Engineer: The surface this nanobody covers is a largely hydrophobic patch of helices and adjoining loops on elongation factor 1-beta from Euteleosteomorpha, possibly just one domain of the protein.

The target sequence is: MASGLSDLKGAEALNDYLSSRSYLAGFSPSQADHKAFKLLRRPPNPHHVHALRWYRHIAALQQDLHPDSSSE

The starting nanobody is: QVQLVESGGGLVRTGGSLRLSCAASGSVDDDSVWKWYRQAPGLQREWIATIDDDGTTTYASSVEGRFTGSRENEETVYLYLNNLEPEDTAVYYCEVFVVALLRPYWGQGTQVTVSS

Predicted complex (target, then binder):
Amino acid sequence: MASGLSDLKGAEALNDYLSSRSYLAGFSPSQADHKAFKLLRRPPNPHHVHALRWYRHIAALQQDLHPDSSSE
Amino acid sequence: QVQLVESGGGLVRTGGSLRLSCAASGSVDDDSVWKWYRQAPGLQREWIATIDDDGTTTYASSVEGRFTGSRENEETVYLYLNNLEPEDTAVYYCEVFVVALLRPYWGQGTQVTVSS
Repeated sequence: MASGLSDLKGAEALNDYLSSRSYLAGFSPSQADHKAFKLLRRPPNPHHVHALRWYRHIAALQQDLHPDSSSE
Repeated sequence: QVQLVESGGGLVRTGGSLRLSCAASGSVDDDSVWKWYRQAPGLQREWIATIDDDGTTTYASSVEGRFTGSRENEETVYLYLNNLEPEDTAVYYCEVFVVALLRPYWGQGTQVTVSS
């Protein structure tokens, strides 16, 4: 697992944070999840299993709410 | 970079109250998620409260009804500790997950000591 790299630091820290929780606030999706999803722009590295799980879940929620805005 | 500083701890008698504060030294957006933890001597760190991005608060059962978290602004949160018991003696920490940076930051902690 790469650490210390600027882009990978964000994904690694996010992955560790999500290891014990489904959403950034914990129990339900919030604006924090949607904003973080937009900042990532693409799926996390598959080695970051928790971040990838979370990302795909939020992507599905984003598609339901804003199908036209998911092009980014 | 974000640095968190907790304050407001001290010595208080059983039944007493304290207000803890946690202040960020940098810009923390209003979508960020704040949490309070504590660690008593010889025990693992225990989650006690979350103040999520819309201000909704949740609490561990051990403190629910006695502690209240609130967000003052984008950079400061409080934890009101009421009806304190000796078992509440611990170092209290805040954590903020800064959405713009996609990572959490921790403070150094503030000591709360409850005497009989």

Analyst: All the structures and outcomes here are computed, not measured. Numbering runs sequentially along each chain, without an antibody scheme, and substitutions are always in the binder.

Engineer: Take D31S+D52E+V99I+P104L. In CDR1, Asp31 forms a salt bridge with target Lys35, and in CDR2, Asp52 rests on target Ala25. In CDR3, Val99 meets target Ala32, Lys35 and Ala36, and Pro104 meets target Ala13 and Tyr17. Does this mutant favour or disfavour binding?

Analyst: It disfavours predicted binding, so the starting sequence remains the working design. The mutant has no reliable pose from which to read contacts, and none of the four substitutions can be singled out.

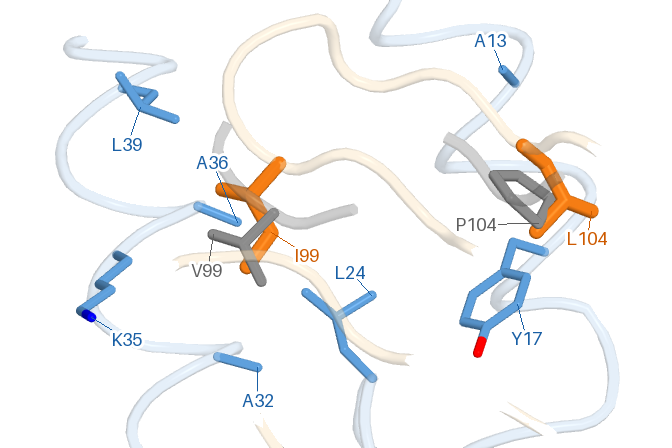
V99I and P104L near target Ala13, Tyr17, Ala32 and Ala36, with old side chains gray, new ones orange and target residues blue. Here and below, any dashes link polar atoms that lie close in one sampled model; the text counts only contacts that most of the models share.

Engineer: Binder Leu102, in CDR3, lies against target Ala36, Leu39 and Leu40. Does L102Q improve complementarity?

Analyst: No, predicted binding worsens sharply, and the complex becomes uncertain. Glutamine probably fits badly because its amide needs hydrogen-bond partners that these nonpolar side chains cannot supply.

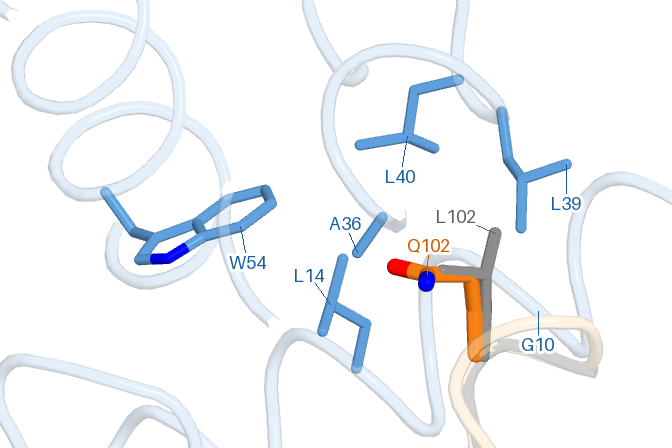
L102Q laid onto the earlier design's pose, near target Ala36, Leu39 and Leu40.

Engineer: At that same leucine, is L102D better, worse or the same as the working design?

Analyst: Much worse in the prediction, again without a dependable pose. Aspartate is shorter and charged, and stripping water from a carboxylate to bury it among leucines is likely to be costly.

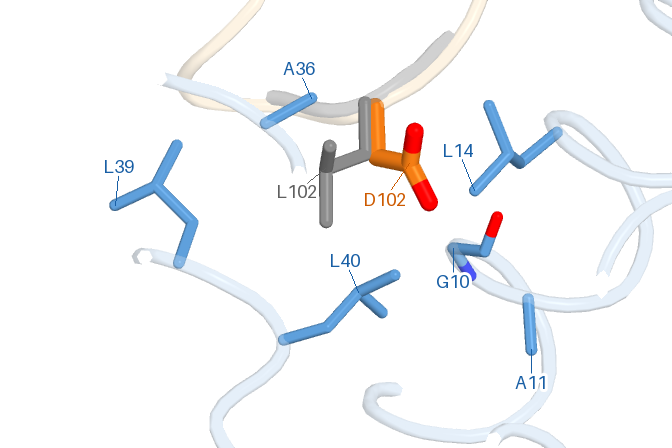
L102D laid onto the earlier design's pose, near target Leu14, Ala36, Leu39 and Leu40.

Engineer: What's the verdict on D31I+V98I+L102V+P104D? It replaces the salt-bridging Asp31, the packing residues Leu102 and Pro104, and CDR3's Val98, which has no consistent target contact.

Analyst: Unfavourable, with far weaker predicted binding and no trustworthy placement. Valine may not reach as far as leucine, and aspartate brings charge beside target Tyr17, but these effects cannot be separated from the rest.

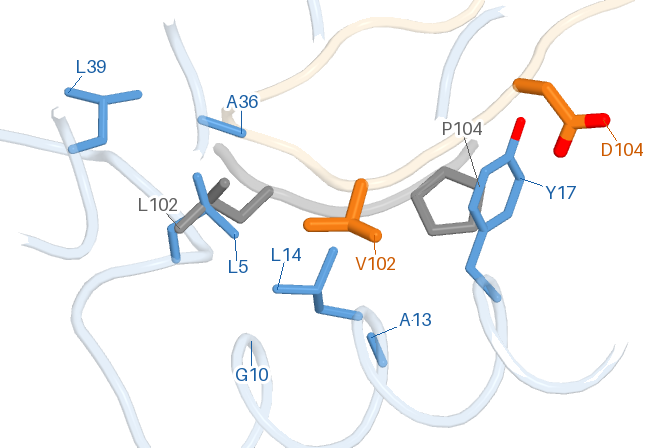
L102V and P104D near target Ala13, Leu14, Tyr17 and Leu39.

Engineer: Binder Phe97, in CDR3, sits against target Leu14, Tyr17 and Leu24. How does D31V+F97L+L102I+P104D, which also removes the salt bridge and alters the other two packing sites, change affinity?

Analyst: It is predicted to lower it. The new contacts are unresolved. Leucine lacks the flat ring of phenylalanine and might cover that patch less well, though it is only one of four suspects.

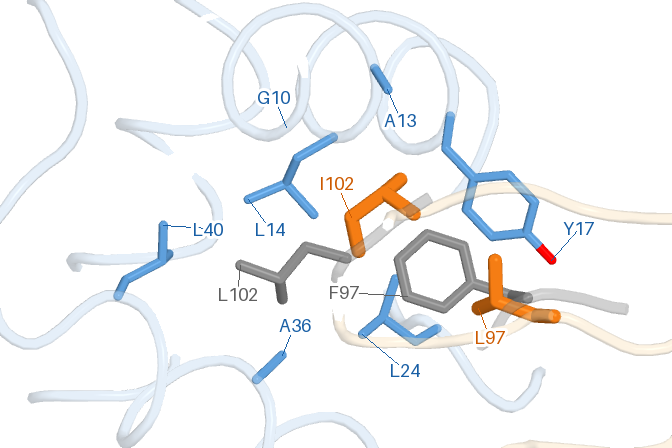
L102I and F97L near target Leu14, Tyr17, Leu24 and Leu40.

Engineer: Binder Val99 touches target Ala32, Lys35 and Ala36. What is the consequence of V99K?

Analyst: Decline, and a steep one in the prediction, with no clear pose. A long, positive side chain probably suits neither the close fit against two alanines nor the neighbouring target lysine.

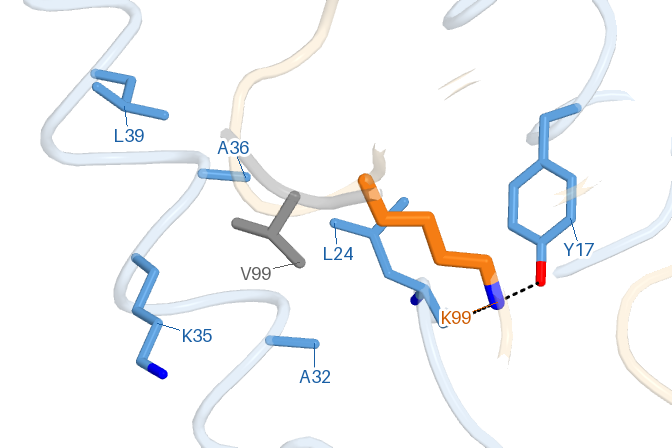
V99K near target Ala32, Lys35 and Ala36.

Engineer: Does V99G, at that same valine, favour or disfavour binding?

Analyst: It strongly disfavours predicted binding and leaves the docking uncertain. Glycine removes the packing side chain and may loosen CDR3. Together with the lysine result, this suggests the site wants compact, nonpolar bulk.

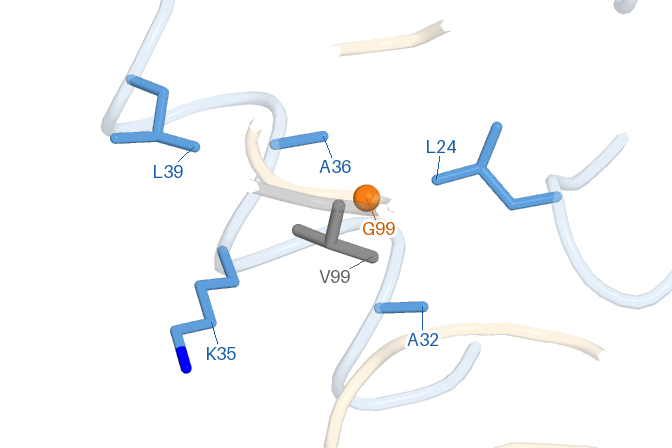
V99G laid onto the earlier design's pose, near target Ala32, Lys35 and Ala36.

Engineer: Binder Thr50, in CDR2, only grazes target Ala25, while Phe97, Leu102 and Pro104 cover the hydrophobic patch. Does T50N+F97W+L102I+P104F improve complementarity?

Analyst: No, modelled binding is far worse, and no convincing complex emerges. Two enlarged side chains could crowd the area around target Tyr17, although this mutant isolates neither.

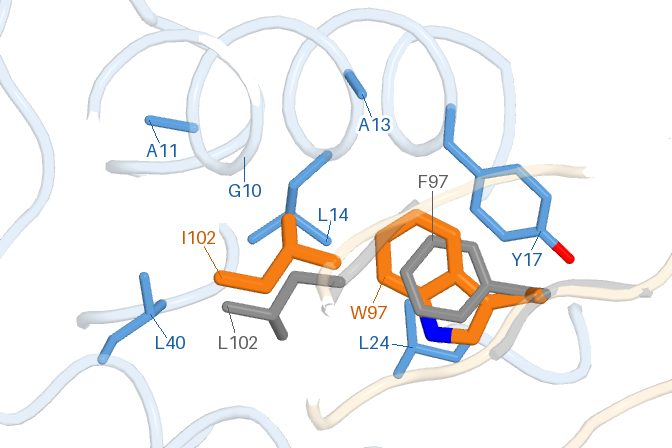
F97W and L102I laid onto the earlier design's pose, near target Leu14, Tyr17, Leu24 and Leu40.

Engineer: Is D31L+V99I+A100L+P104D better, worse or the same? Binder Ala100, in CDR3, just brushes target Leu39. The others supply the salt bridge and packing at target Ala32 and Tyr17.

Analyst: Considerably worse, as computed. With no reliable pose, the cause stays open. Three substitutions add hydrophobic bulk, which generally helps only where there is room for it.

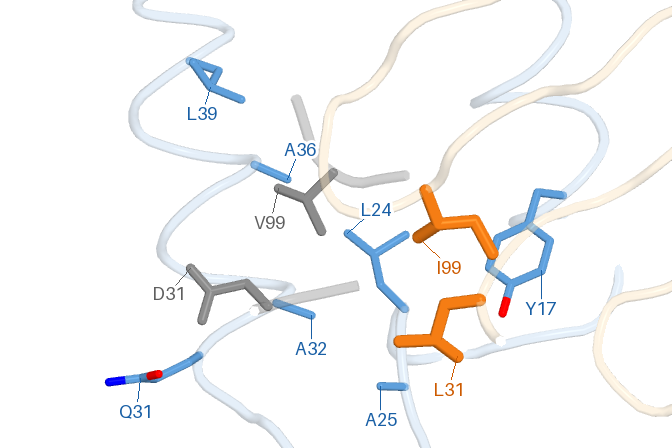
V99I and D31L near target Gln31, Ala32, Ala36 and Leu39.

Engineer: The binder's own Lys35 lies near the like-charged target Arg21. Thr50 and Asp52 border target Ala25, and Phe97 meets target Leu14, Tyr17 and Leu24. What's the verdict on K35R+T50V+D52Y+F97M?

Analyst: Unfavourable, with weaker predicted binding and an unsettled pose. Arginine keeps the positive charge and methionine gives up the aromatic ring, but neither can be blamed individually.

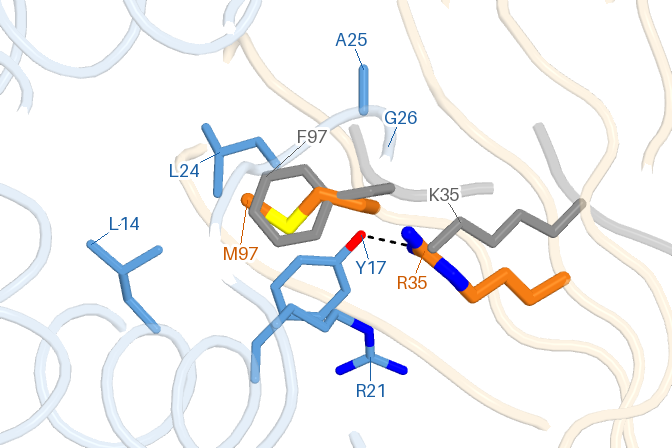
K35R and F97M near target Tyr17, Arg21, Leu24 and Ala25.

Engineer: How does D52I+V99L+L102V+P104D change affinity? The old residues touch, in order, target Ala25, the Ala32 region, the Leu39 region and Tyr17.

Analyst: It is expected to lower it greatly, and the contacts cannot be read. Reshaping three CDR3 packing residues may spoil their joint fit. Every mutant with P104D has lost ground, but always with other substitutions present.

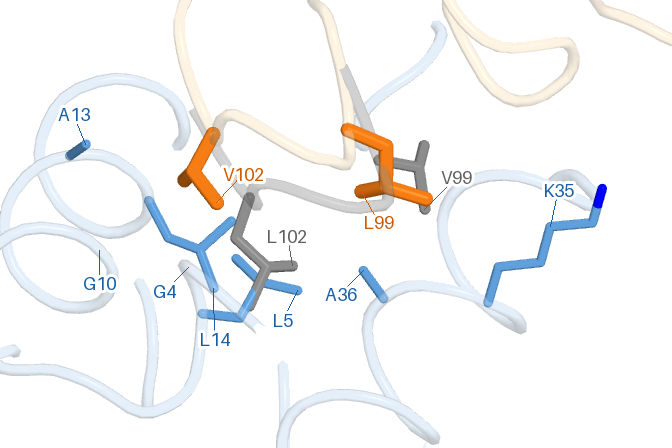
L102V and V99L near target Leu14, Lys35 and Ala36.

Engineer: Binder Val33, in CDR1, rests on target Leu24 and Ala25. What follows from D31Q+V33L+F97I+L102Y, which also replaces the salt bridge and two CDR3 hydrophobic contacts?

Analyst: Decline, predicted to be large. No pose is dependable. Losing a ring at 97 while adding one at 102 might mismatch both sites, but that is conjecture.

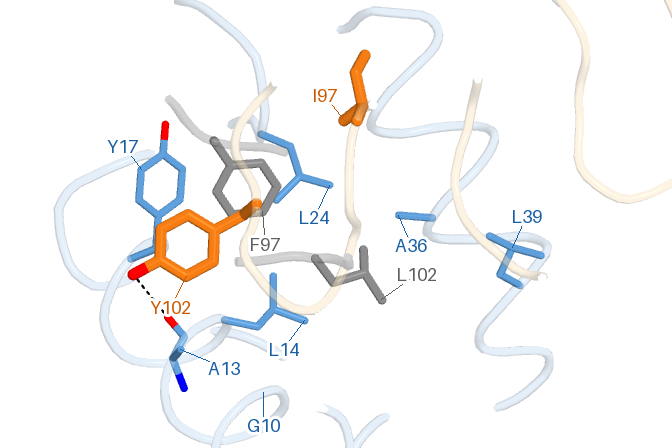
L102Y and F97I near target Leu14, Tyr17, Leu24 and Leu39.

Engineer: Does D31W+V33P+T50G+L102M favour or disfavour binding? It replaces the salt bridge, the valine on target Leu24 and Ala25, the threonine grazing Ala25, and the leucine on Ala36, Leu39 and Leu40.

Analyst: It favours predicted binding and becomes the working design. Met102 keeps the leucine's partners, adds target Gly10 and Leu14, and forms a backbone-to-backbone hydrogen bond with Leu14. Pro33 lies on target Ala25 and Ala32, while Trp31 and Gly50 make no lasting contact. Binder Asp30 takes over the salt bridge to target Lys35, and binder Glu95 gains a hydrogen bond to target Tyr17.

Flexible, unbranched methionine may follow this surface better, and proline may steady CDR1, but the credit belongs to the four together.

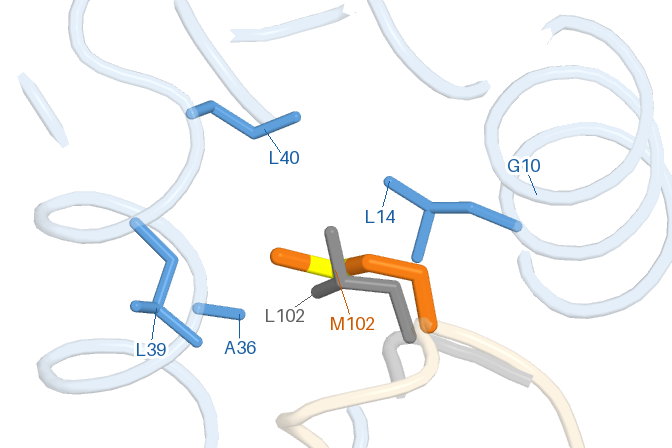
L102M near target Gly10, Leu14, Ala36, Leu39 and Leu40.

Engineer: In this working design, binder Asp52 makes only light contact with target Ala25 and Ser30. Does D52N improve complementarity?

Analyst: No, predicted binding is essentially unchanged, so Asp52 stays. Asparagine still skims Ala25, though no longer Ser30. The two side chains are similar in shape, and the charge seems to matter little here.

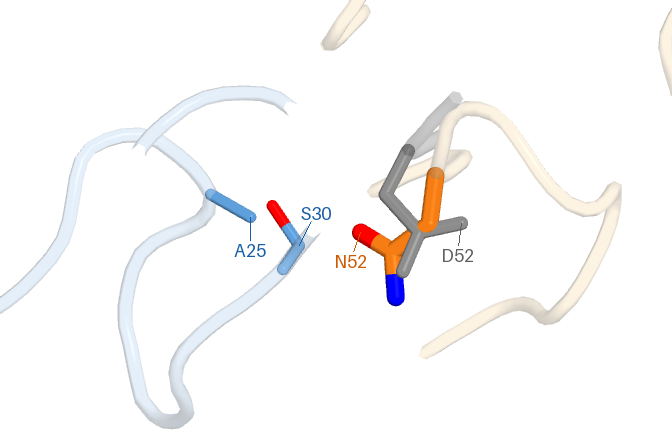
D52N near target Ala25 and Ser30.

Engineer: Binder Phe97 still contacts target Leu14, Tyr17 and Leu24. Is F97W alone better, worse or the same?

Analyst: Far worse by prediction, with no credible pose. The larger ring system probably doesn't fit the space. Leucine, isoleucine and methionine also appeared here only in weaker combinations, consistent with a preference for phenylalanine's particular shape.

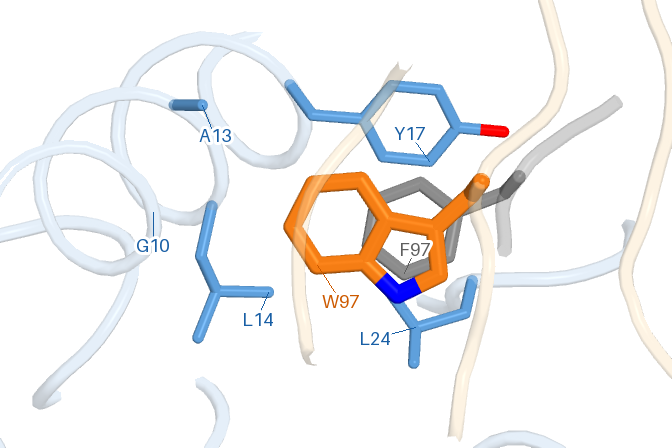
F97W near target Leu14, Tyr17 and Leu24.

Engineer: Binder Asp53, in CDR2, now sits against target Gln31. What's the verdict on D53S?

Analyst: Favourable: predicted binding improves, and the substitution is kept. Serine only brushes Gln31. Binder Trp31 now packs against target Lys35, while binder Asp30 loses its salt bridge to that lysine. A smaller, neutral residue may let CDR1 settle differently, though the contacts don't fully explain the gain.

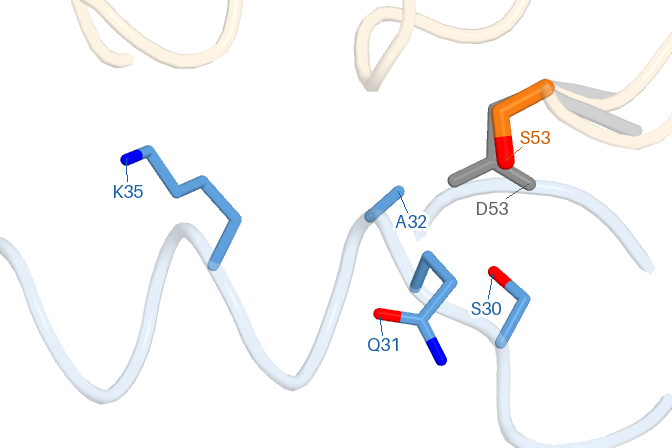
D53S near target Ser30, Gln31, Ala32 and Lys35.

Engineer: Which design comes out best overall?

Analyst: The one carrying D31W+V33P+T50G+D53S+L102M. Its predicted binding is far better than the starting design's, and its interface is modelled with confidence.

Its sequence is: QVQLVESGGGLVRTGGSLRLSCAASGSVDDWSPWKWYRQAPGLQREWIAGIDSDGTTTYASSVEGRFTGSRENEETVYLYLNNLEPEDTAVYYCEVFVVALMRPYWGQGTQVTVSS

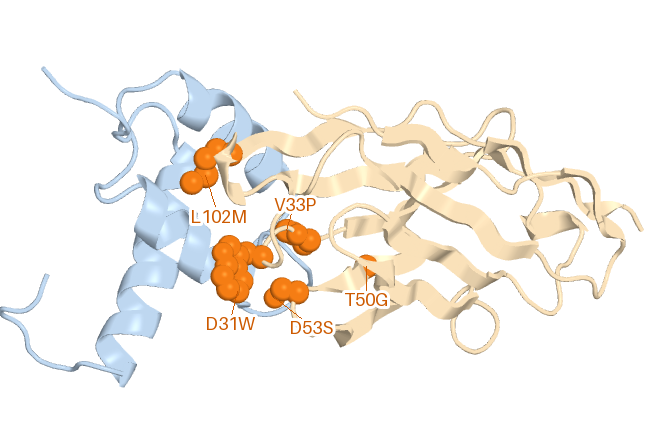
The whole final complex, with the target pale blue, the binder pale orange and side chains that differ from the start as orange spheres.

Engineer: So what does this target want from a binder?

Analyst: The predictions favour a closely fitted, nonpolar CDR3. That means phenylalanine at 97 against target Leu14, Tyr17 and Leu24, and compact valine at 99 against target Ala32, Lys35 and Ala36. Position 102 needs a hydrophobic chain, methionine in the best design, on target Ala36, Leu39 and Leu40. Pro104 rests on target Tyr17, though it was never changed alone.

Around that core, binder Trp31 covers target Gln31 and Lys35, Pro33 covers target Leu24, Ala25 and Ala32, and framework Trp47 meets target Phe27. Hydrogen bonds run from binder Glu95 and Lys35 to target Tyr17, from binder Tyr37 to target Arg21, and from binder Asp52 to target Ser30. Serine is favoured over aspartate at 53, and a salt bridge to target Lys35 appears dispensable.

The clearest things to avoid, by these predictions, are glutamine or aspartate at 102, lysine or glycine at 99, and tryptophan at 97.